Mutations in a minibinder against a Rhodococcus OB-fold protein

The binder covers a surface of strands and loops on an OB-fold domain-containing protein from Rhodococcus sp. CX, where nonpolar side chains lie among charged ones. All structures and binding effects described here are computed, and none is an experimental finding.

Target sequence: MPGRIPVVDYLVLADPPYLQAHTCVGCNALFFDRRNACAHCGAREFTSKALANSGRVRAYTQVHRAAPSVPVPYISVIVDLDGGGVVKANLLDTDLDDITSGLVVRLTTFVAGVDDDGTEAIAFGYVPVKEQQ

Starting binder, a helical chain of 67 residues: MRISLKMAIRMINEFLDRFVEEGLSKEELFDQVLDFAEKYLSERKKQVFLTSFFDEFERRFPEYFNQ

The two are predicted to dock like this:
Amino acid sequence: MPGRIPVVDYLVLADPPYLQAHTCVGCNALFFDRRNACAHCGAREFTSKALANSGRVRAYTQVHRAAPSVPVPYISVIVDLDGGGVVKANLLDTDLDDITSGLVVRLTTFVAGVDDDGTEAIAFGYVPVKEQQ
Amino acid sequence: MRISLKMAIRMINEFLDRFVEEGLSKEELFDQVLDFAEKYLSERKKQVFLTSFFDEFERRFPEYFNQ
């Protein structure tokens, strides 16, 4: 099998894959990026937290205008994750007419591109959980 | 000189870190990212890199999304 790399550092390519956040010890704020100090309270200690793969759509929009070379249209969602955290990401494989506030979704991954040596670059998005309509 | 997609993905974090550390405007950052992509990436890699960068920028800095 060719190697796989995540497009973003916080996507952990386990089975199943998941997002890993950094939780401020001082105030419990969540951050996906690496930080020397908490932007909310200034504390310098963080712990890792694996975020739940499922959540519910808080808000959505169809994006028709984006930066150069970025394909449009796409559906952008704000997902309230089960057990905590909020993630903005694309909603995949979903017709606009099927989206309602509170739609149950789960994390999915896909190959965003393949490098010259065959290494796959893996991105993430969300898809509906059809059993919980 | 062309670079690998792996190296380009690493540069996404570098650009985002420089945005914070150097106090660049959104426009300055975007110009640098687009110039980098044009200079070093093939068309296929450019699409992946730019999509990933702008997705991550929107996630990290939502306050700049509507500008």
């Amino acid at each position: 099998m060719p190697g796989r790399i995540p497009v973003v550092d916080y996507l952990v390519l386990a089975d199943p894959p998941y997002l890993q956040a950094h939780t401020c010890v001082g105030c419990n704020a969540l951050f996906f990026d690496r930080r020397n100090a908490c932007a909310h309270c200034g504390a310098r200690e963080f712990t890792s937290k694996a975020l739940a793969n499922s959540g519910r759509v808080r808000a959505y929009t169809q994006v028709h205008r984006a930066a150069p070379s970025v394909p449009v249209p796409y559906i952008s969602v704000i997902v309230d994750l089960d057990g905590g955290g909020v993630v903005k990401a694309n909603l995949l494989d979903t017709d606009l007419d099927d989206i309602t506030s509170g739609l149950v979704v789960r994390l999915t991954t896909f190959v965003a591109g393949v490098d010259d040596d065959g290494t796959e670059a893996i991105a993430f998005g969300y898809v509906p959980v059809k059993e919980q309509q | 000189m062309r670079i690998s997609l792996k190296m380009a993905i690493r540069m996404i974090n570098e650009f985002l870190d420089r945005f914070v550390e150097e106090g660049l405007s959104k426009e300055e950052l975007f110009d640098q990212v687009l110039d980098f992509a044009e200079k070093y990436l093939s068309e296929r890699k450019k699409q992946v890199f730019l999509t990933s960068f702008f997705d991550e920028f929107e996630r990290r800095f939502p306050e700049y999304f509507n500008q």

Each variant is built on and compared with the reference, the best design so far, initially the starting binder. Mutations are always in the binder.

With K45P/E58Q, the binder is predicted to bind just as tightly, and the reference stands. These helix 3 mutations remove salt bridges from Lys45 to target Asp116 and from Glu58 to target Lys88. Helix 1 also loses some contact, but binder Ser42 gains a hydrogen bond to Asp116, and Val48 and Thr51 gain packing, which may compensate.

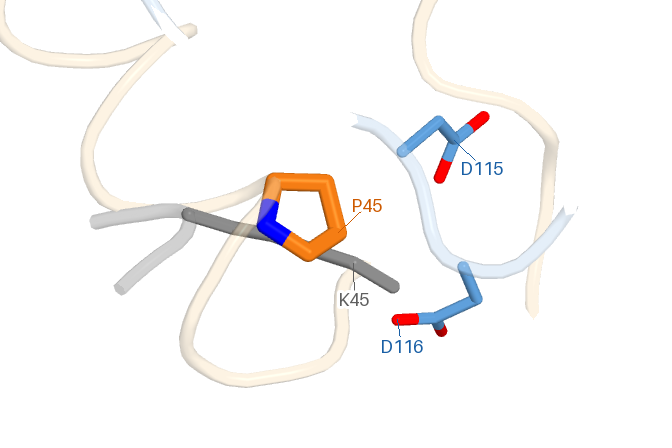
K45P beside target Asp115 and Asp116, with the old side chain gray, the new one orange and target residues blue. The close-ups each come from a single predicted structure, whose polar contacts are dashed; the text counts only contacts that most of the models share.

Versus the reference, K45D/R59Y is probably the weaker binder and is dropped. No reliable pose emerges. Asp45 would put a negative charge near target Asp116, while Tyr59 replaces a helix 3 arginine that hydrogen-bonds to target Tyr10 and the Lys88 backbone. Either could be responsible.

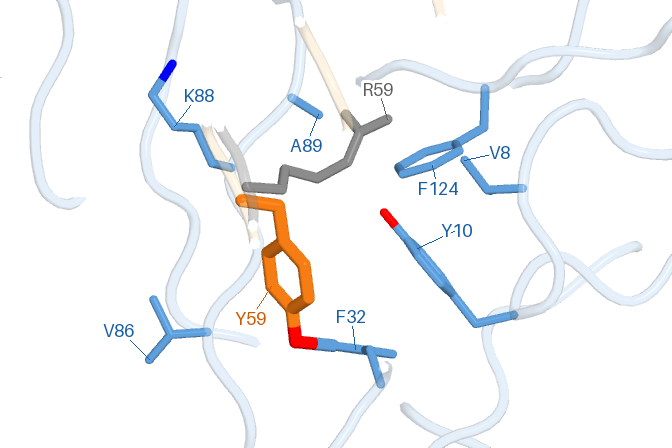
R59Y with target residues including Tyr10, Phe32, Lys88 and Phe124.

One would expect L5S/K46M to bind far more weakly, so it is discarded. Its placement on the target is uncertain. In the reference, Leu5 of helix 1 rests against target Gly113, Asp115 and Ala121, whereas Lys46 of helix 3 only grazes target Ser69. Shrinking the leucine to a polar serine is the likelier cause, though it is not tested alone.

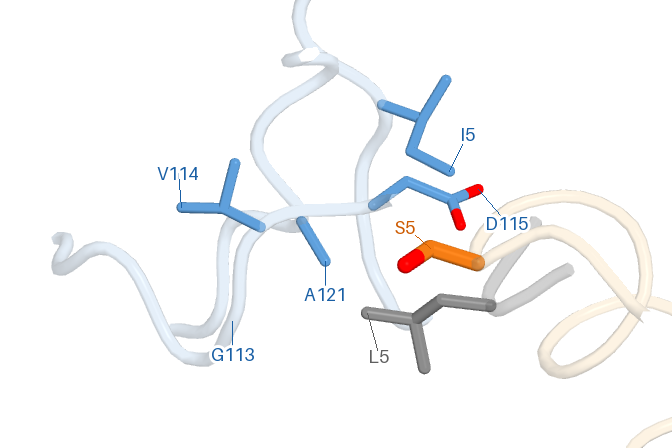
L5S, overlaid on the reference pose, with target Ile5, Gly113, Val114, Asp115 and Ala121.

L34Y/S52V is predicted to enhance affinity and becomes the reference. Leu34 in helix 2 has no lasting target contact, but tyrosine packs against target Pro68 and hydrogen-bonds to its backbone. In helix 3, Val52 gives target Val7 a nonpolar partner where serine hardly reaches. Binder Arg59 also gains contact with target Phe32. Both mutations plausibly contribute.

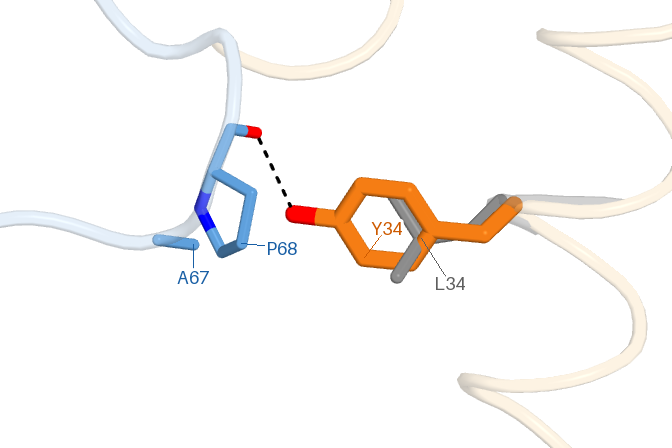
L34Y beside target Ala67 and Pro68.

For I9F/D55Q, the modelled consequence is a gain in binding, and this variant becomes the reference. In helix 1, Ile9 contacts target Val7, while the larger phenylalanine spans Ile5, Val7 and Ala121. Gln55 in helix 3 merely brushes target Asn90, although removing the aspartate's charge could matter too. Binder Arg59 trades its hydrogen bond to the target Lys88 backbone for a salt bridge with Asp33, an acid that binder Glu56 now also approaches.

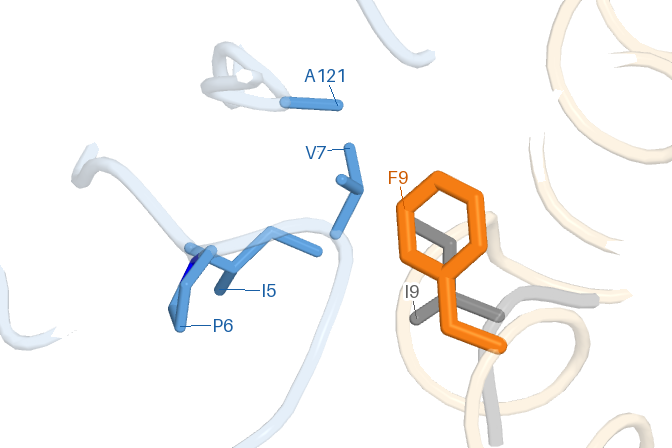
I9F with target Ile5, Pro6, Val7 and Ala121.

With K6R/M7E, modelled binding appears just as tight, and the reference is retained. In helix 1, arginine lies against target Ile5 as lysine does, presumably through its aliphatic stem. Neither residue at position 7 engages the target steadily.

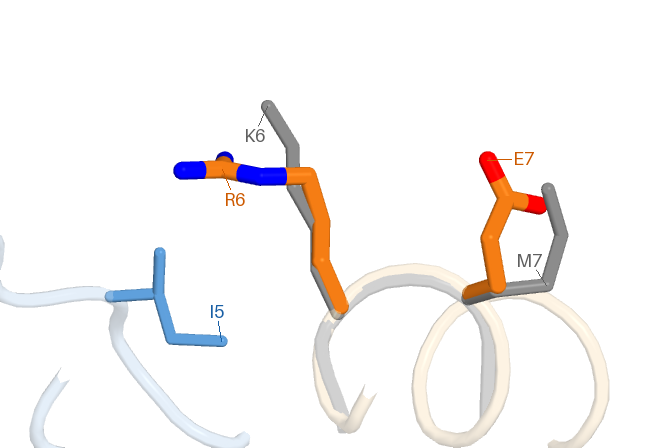
K6R and M7E near target Ile5.

Against the reference, S4R/E56M is probably a much weaker binder and is not kept. The complex cannot be modelled with confidence. Ser4, in the loop before helix 1, only skims target Asp115. Glu56 in helix 3 packs against target Val8 and Tyr10 and hydrogen-bonds to the tyrosine. Methionine cannot readily replace that bond, a possible explanation, although the bulkier Arg4 may contribute.

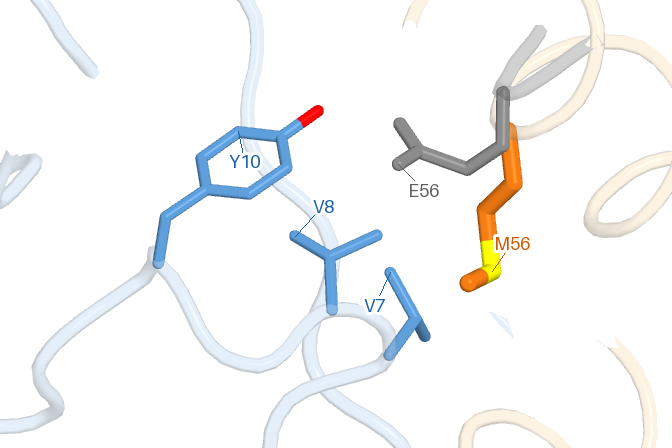
E56M, overlaid on the reference pose, with target Val7, Val8 and Tyr10.

R44Y/K46P would be expected to bind more weakly and is set aside. In helix 3, Arg44 hydrogen-bonds to the target Val114 backbone, whereas tyrosine bonds to Asp116. Pro46 gives up only a marginal contact with target Ser69. These exchanges do not clearly explain the loss; proline may disturb the helix here, despite being tolerated at position 45.

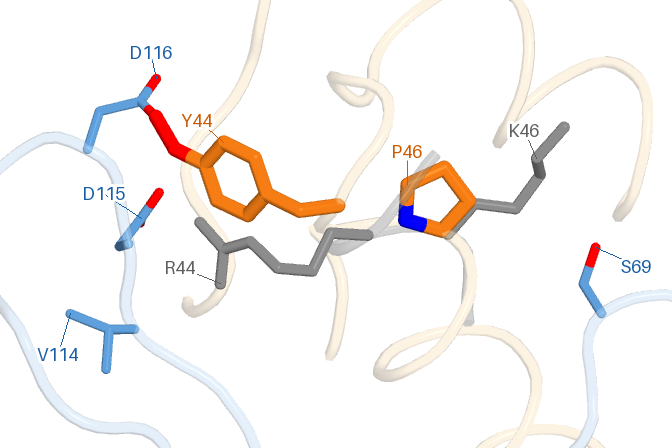
R44Y and K46P with target Ser69, Val114, Asp115 and Asp116.

R44N/Q47R is predicted to be affinity-neutral, leaving the reference in place. Asn44 loses the hydrogen bond to the target Val114 backbone, and position 47, also in helix 3, shifts from target Ser69 to Pro71. The Arg44 bond thus seems dispensable, unless the new packing offsets its loss.

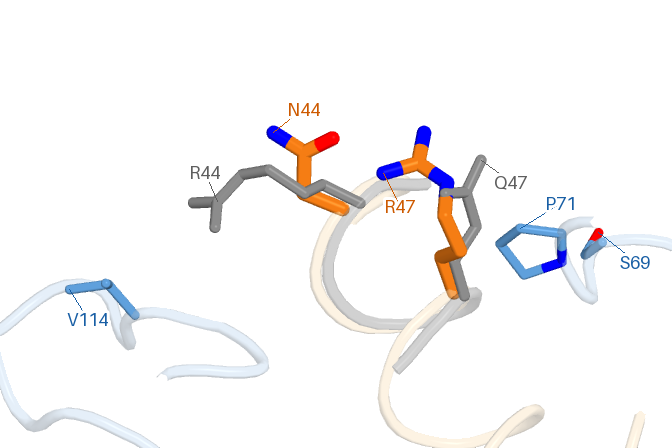
Q47R and R44N with target Ser69, Pro71 and Val114.

For T51D/E56K, the computed consequence is a large loss of binding, and neither mutation is kept. Lys56 still touches target Val8 but loses the packing and hydrogen bond with Tyr10. Asp51, also in helix 3, places a charge by nonpolar target Val70, which threonine only grazes. Binder Tyr34 loses its hydrogen bond, and Phe54 and Arg59 lose some packing. Although lysine removes the like-charge pairing with target Asp33, the Tyr10 contact may matter more.

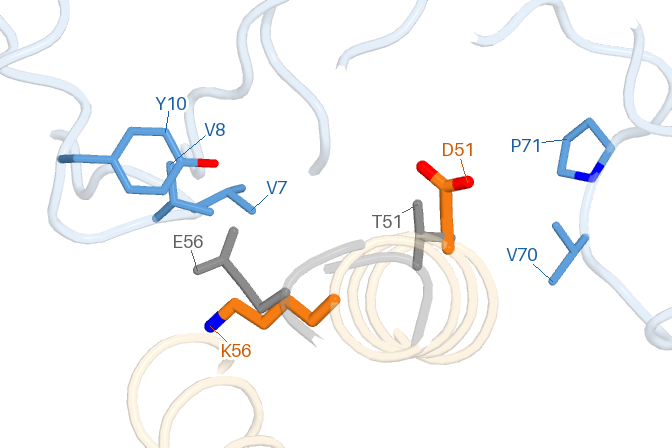
E56K and T51D with target Val7, Val8, Tyr10, Val70 and Pro71.

With S4N/E43Q, the binder is predicted to hold the target equally well, and the reference stays. Asn4, like serine, scarcely meets target Asp115, and Gln43 in helix 3 loses a faint contact with target Ser69. Both positions look peripheral.

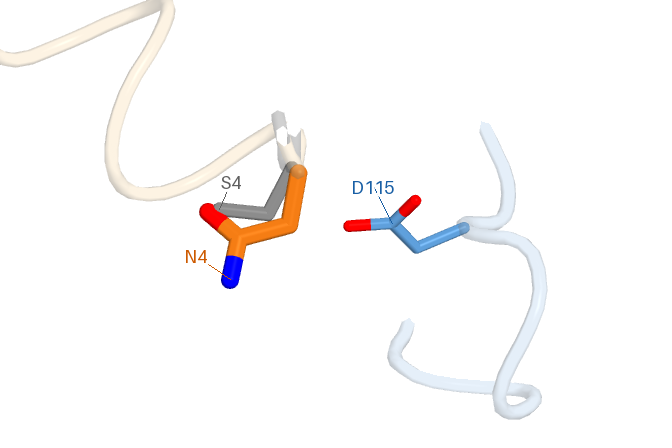
S4N beside target Asp115.

Relative to the reference, E43D/E58D is probably an equally good binder and is not adopted. Asp58 preserves the packing and salt bridge with target Lys88 despite its shorter side chain. Asp43 gives up only the faint contact with target Ser69.

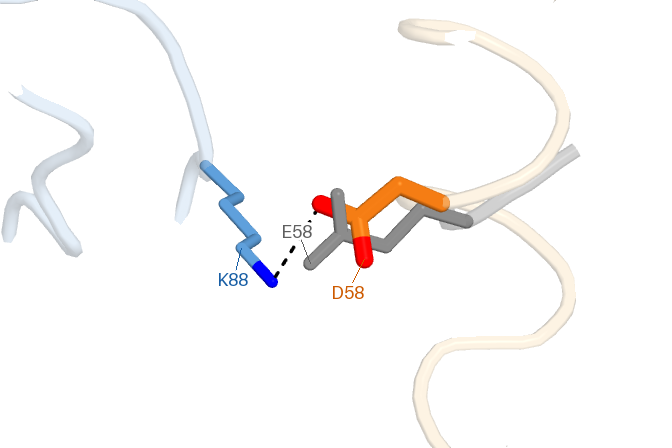
E58D beside target Lys88.

One would expect S4H/R60H to bind more weakly, so it is dropped. His4 gains packing against target Asp115. His60 in helix 3 still touches target Asp33 but lacks the arginine's salt bridge, consistent with histidine being mostly uncharged. Binder Arg59 also shifts from packing on target Tyr10 and Phe32 toward Lys88 and Phe124. The lost charge pair is a plausible cause, though not an isolated one.

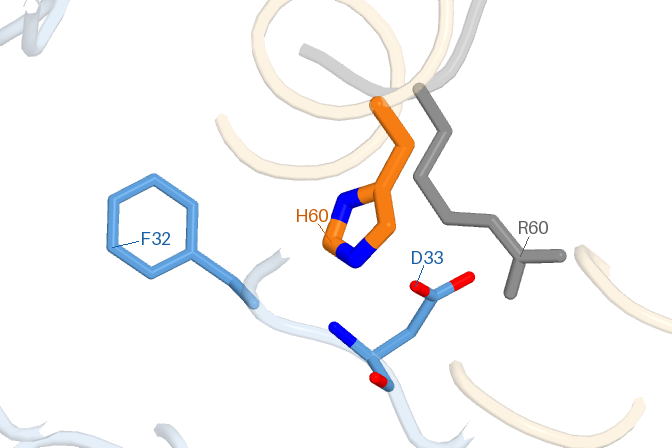
R60H with target Phe32 and Asp33.

K6L/Q47T is computed to be affinity-neutral, and the reference is unchanged. Leu6 packs against target Ile5 as lysine and arginine do, suggesting that this contact needs carbon atoms more than charge. Thr47 contacts target Pro71 instead of Ser69.

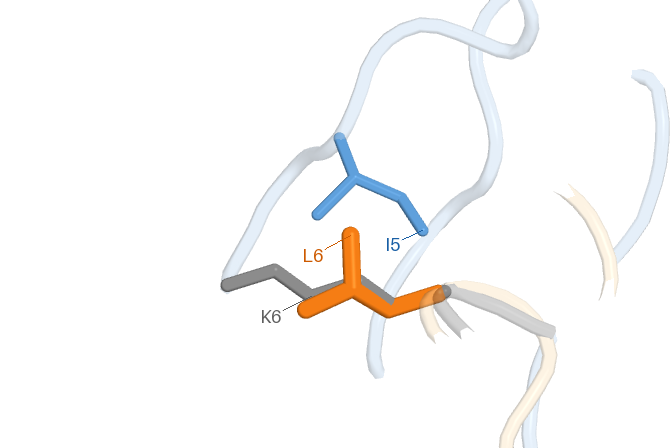
K6L beside target Ile5.

For V48T/Q67L, modelling shows no real difference in binding, and neither mutation is carried forward. Thr48 in helix 3, similar in shape to valine, keeps the packing against target Ala112 and adds a hydrogen bond to its backbone. The cost of burying a hydroxyl, or binder Phe54 losing target Val70, may cancel that benefit. Terminal position 67 makes no steady contact with either side chain.

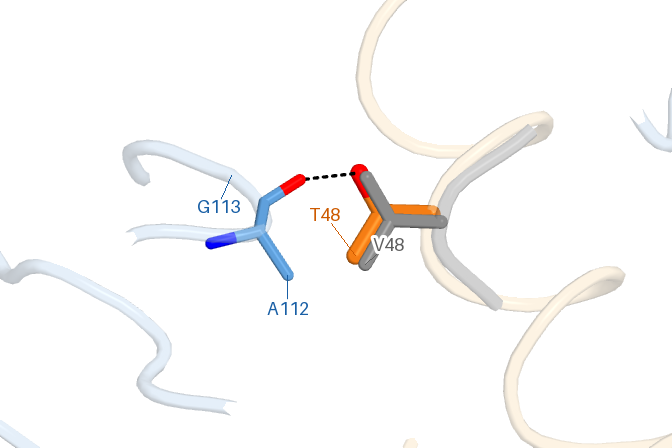
V48T with target Ala112 and Gly113.

With F9Q/E56M, the binder is predicted to bind far less tightly, and the variant is discarded. No dependable pose is found. Gln9 would put a polar amide on the patch formed by target Ile5, Val7 and Ala121, while Met56 again gives up the glutamate that bonds to target Tyr10. Their effects cannot be separated.

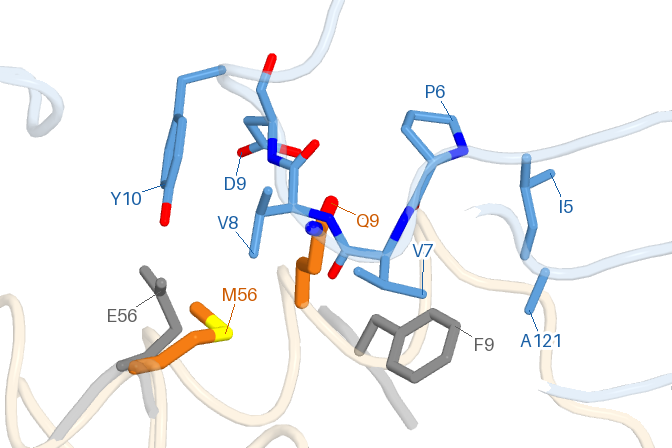
F9Q and E56M, overlaid on the reference pose, with target residues including Ile5, Val7, Tyr10 and Ala121.

The best design overall carries I9F/L34Y/S52V/D55Q. It is predicted to bind far better than the starting binder, with a confidently modelled interface.

Final binder: MRISLKMAFRMINEFLDRFVEEGLSKEELFDQVYDFAEKYLSERKKQVFLTVFFQEFERRFPEYFNQ

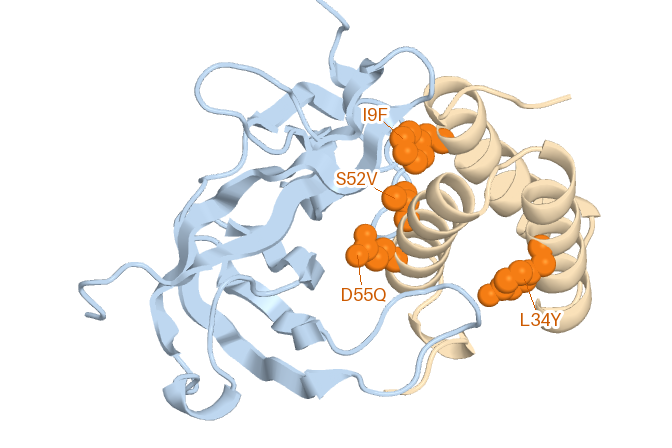
The final complex, with the target pale blue, the binder pale orange and side chains that differ from the start as orange spheres.

The predictions favor nonpolar coverage of target Ile5, Val7 and Ala121, supplied by binder Phe9 and Val52, with Leu5 alongside against target Asp115. At binder position 34 they favor tyrosine, which both packs on target Pro68 and bonds to its backbone. Around target Tyr10 and Asp33 they favor Glu56 as a hydrogen-bond partner and arginines at 59 and 60. Every variant replacing Glu56 fares far worse, although each carries a second mutation.

Binder positions 4, 6, 7, 43, 47, 48 and 67 tolerate at least some substitutions, and the salt bridges from 45 and 58 appear replaceable. Judging from paired mutations, the changes to avoid are polar residues at 5 or 9, methionine or lysine at 56, loss of arginine at 59 or 60, and possibly proline at 46 or aspartate at 45 or 51.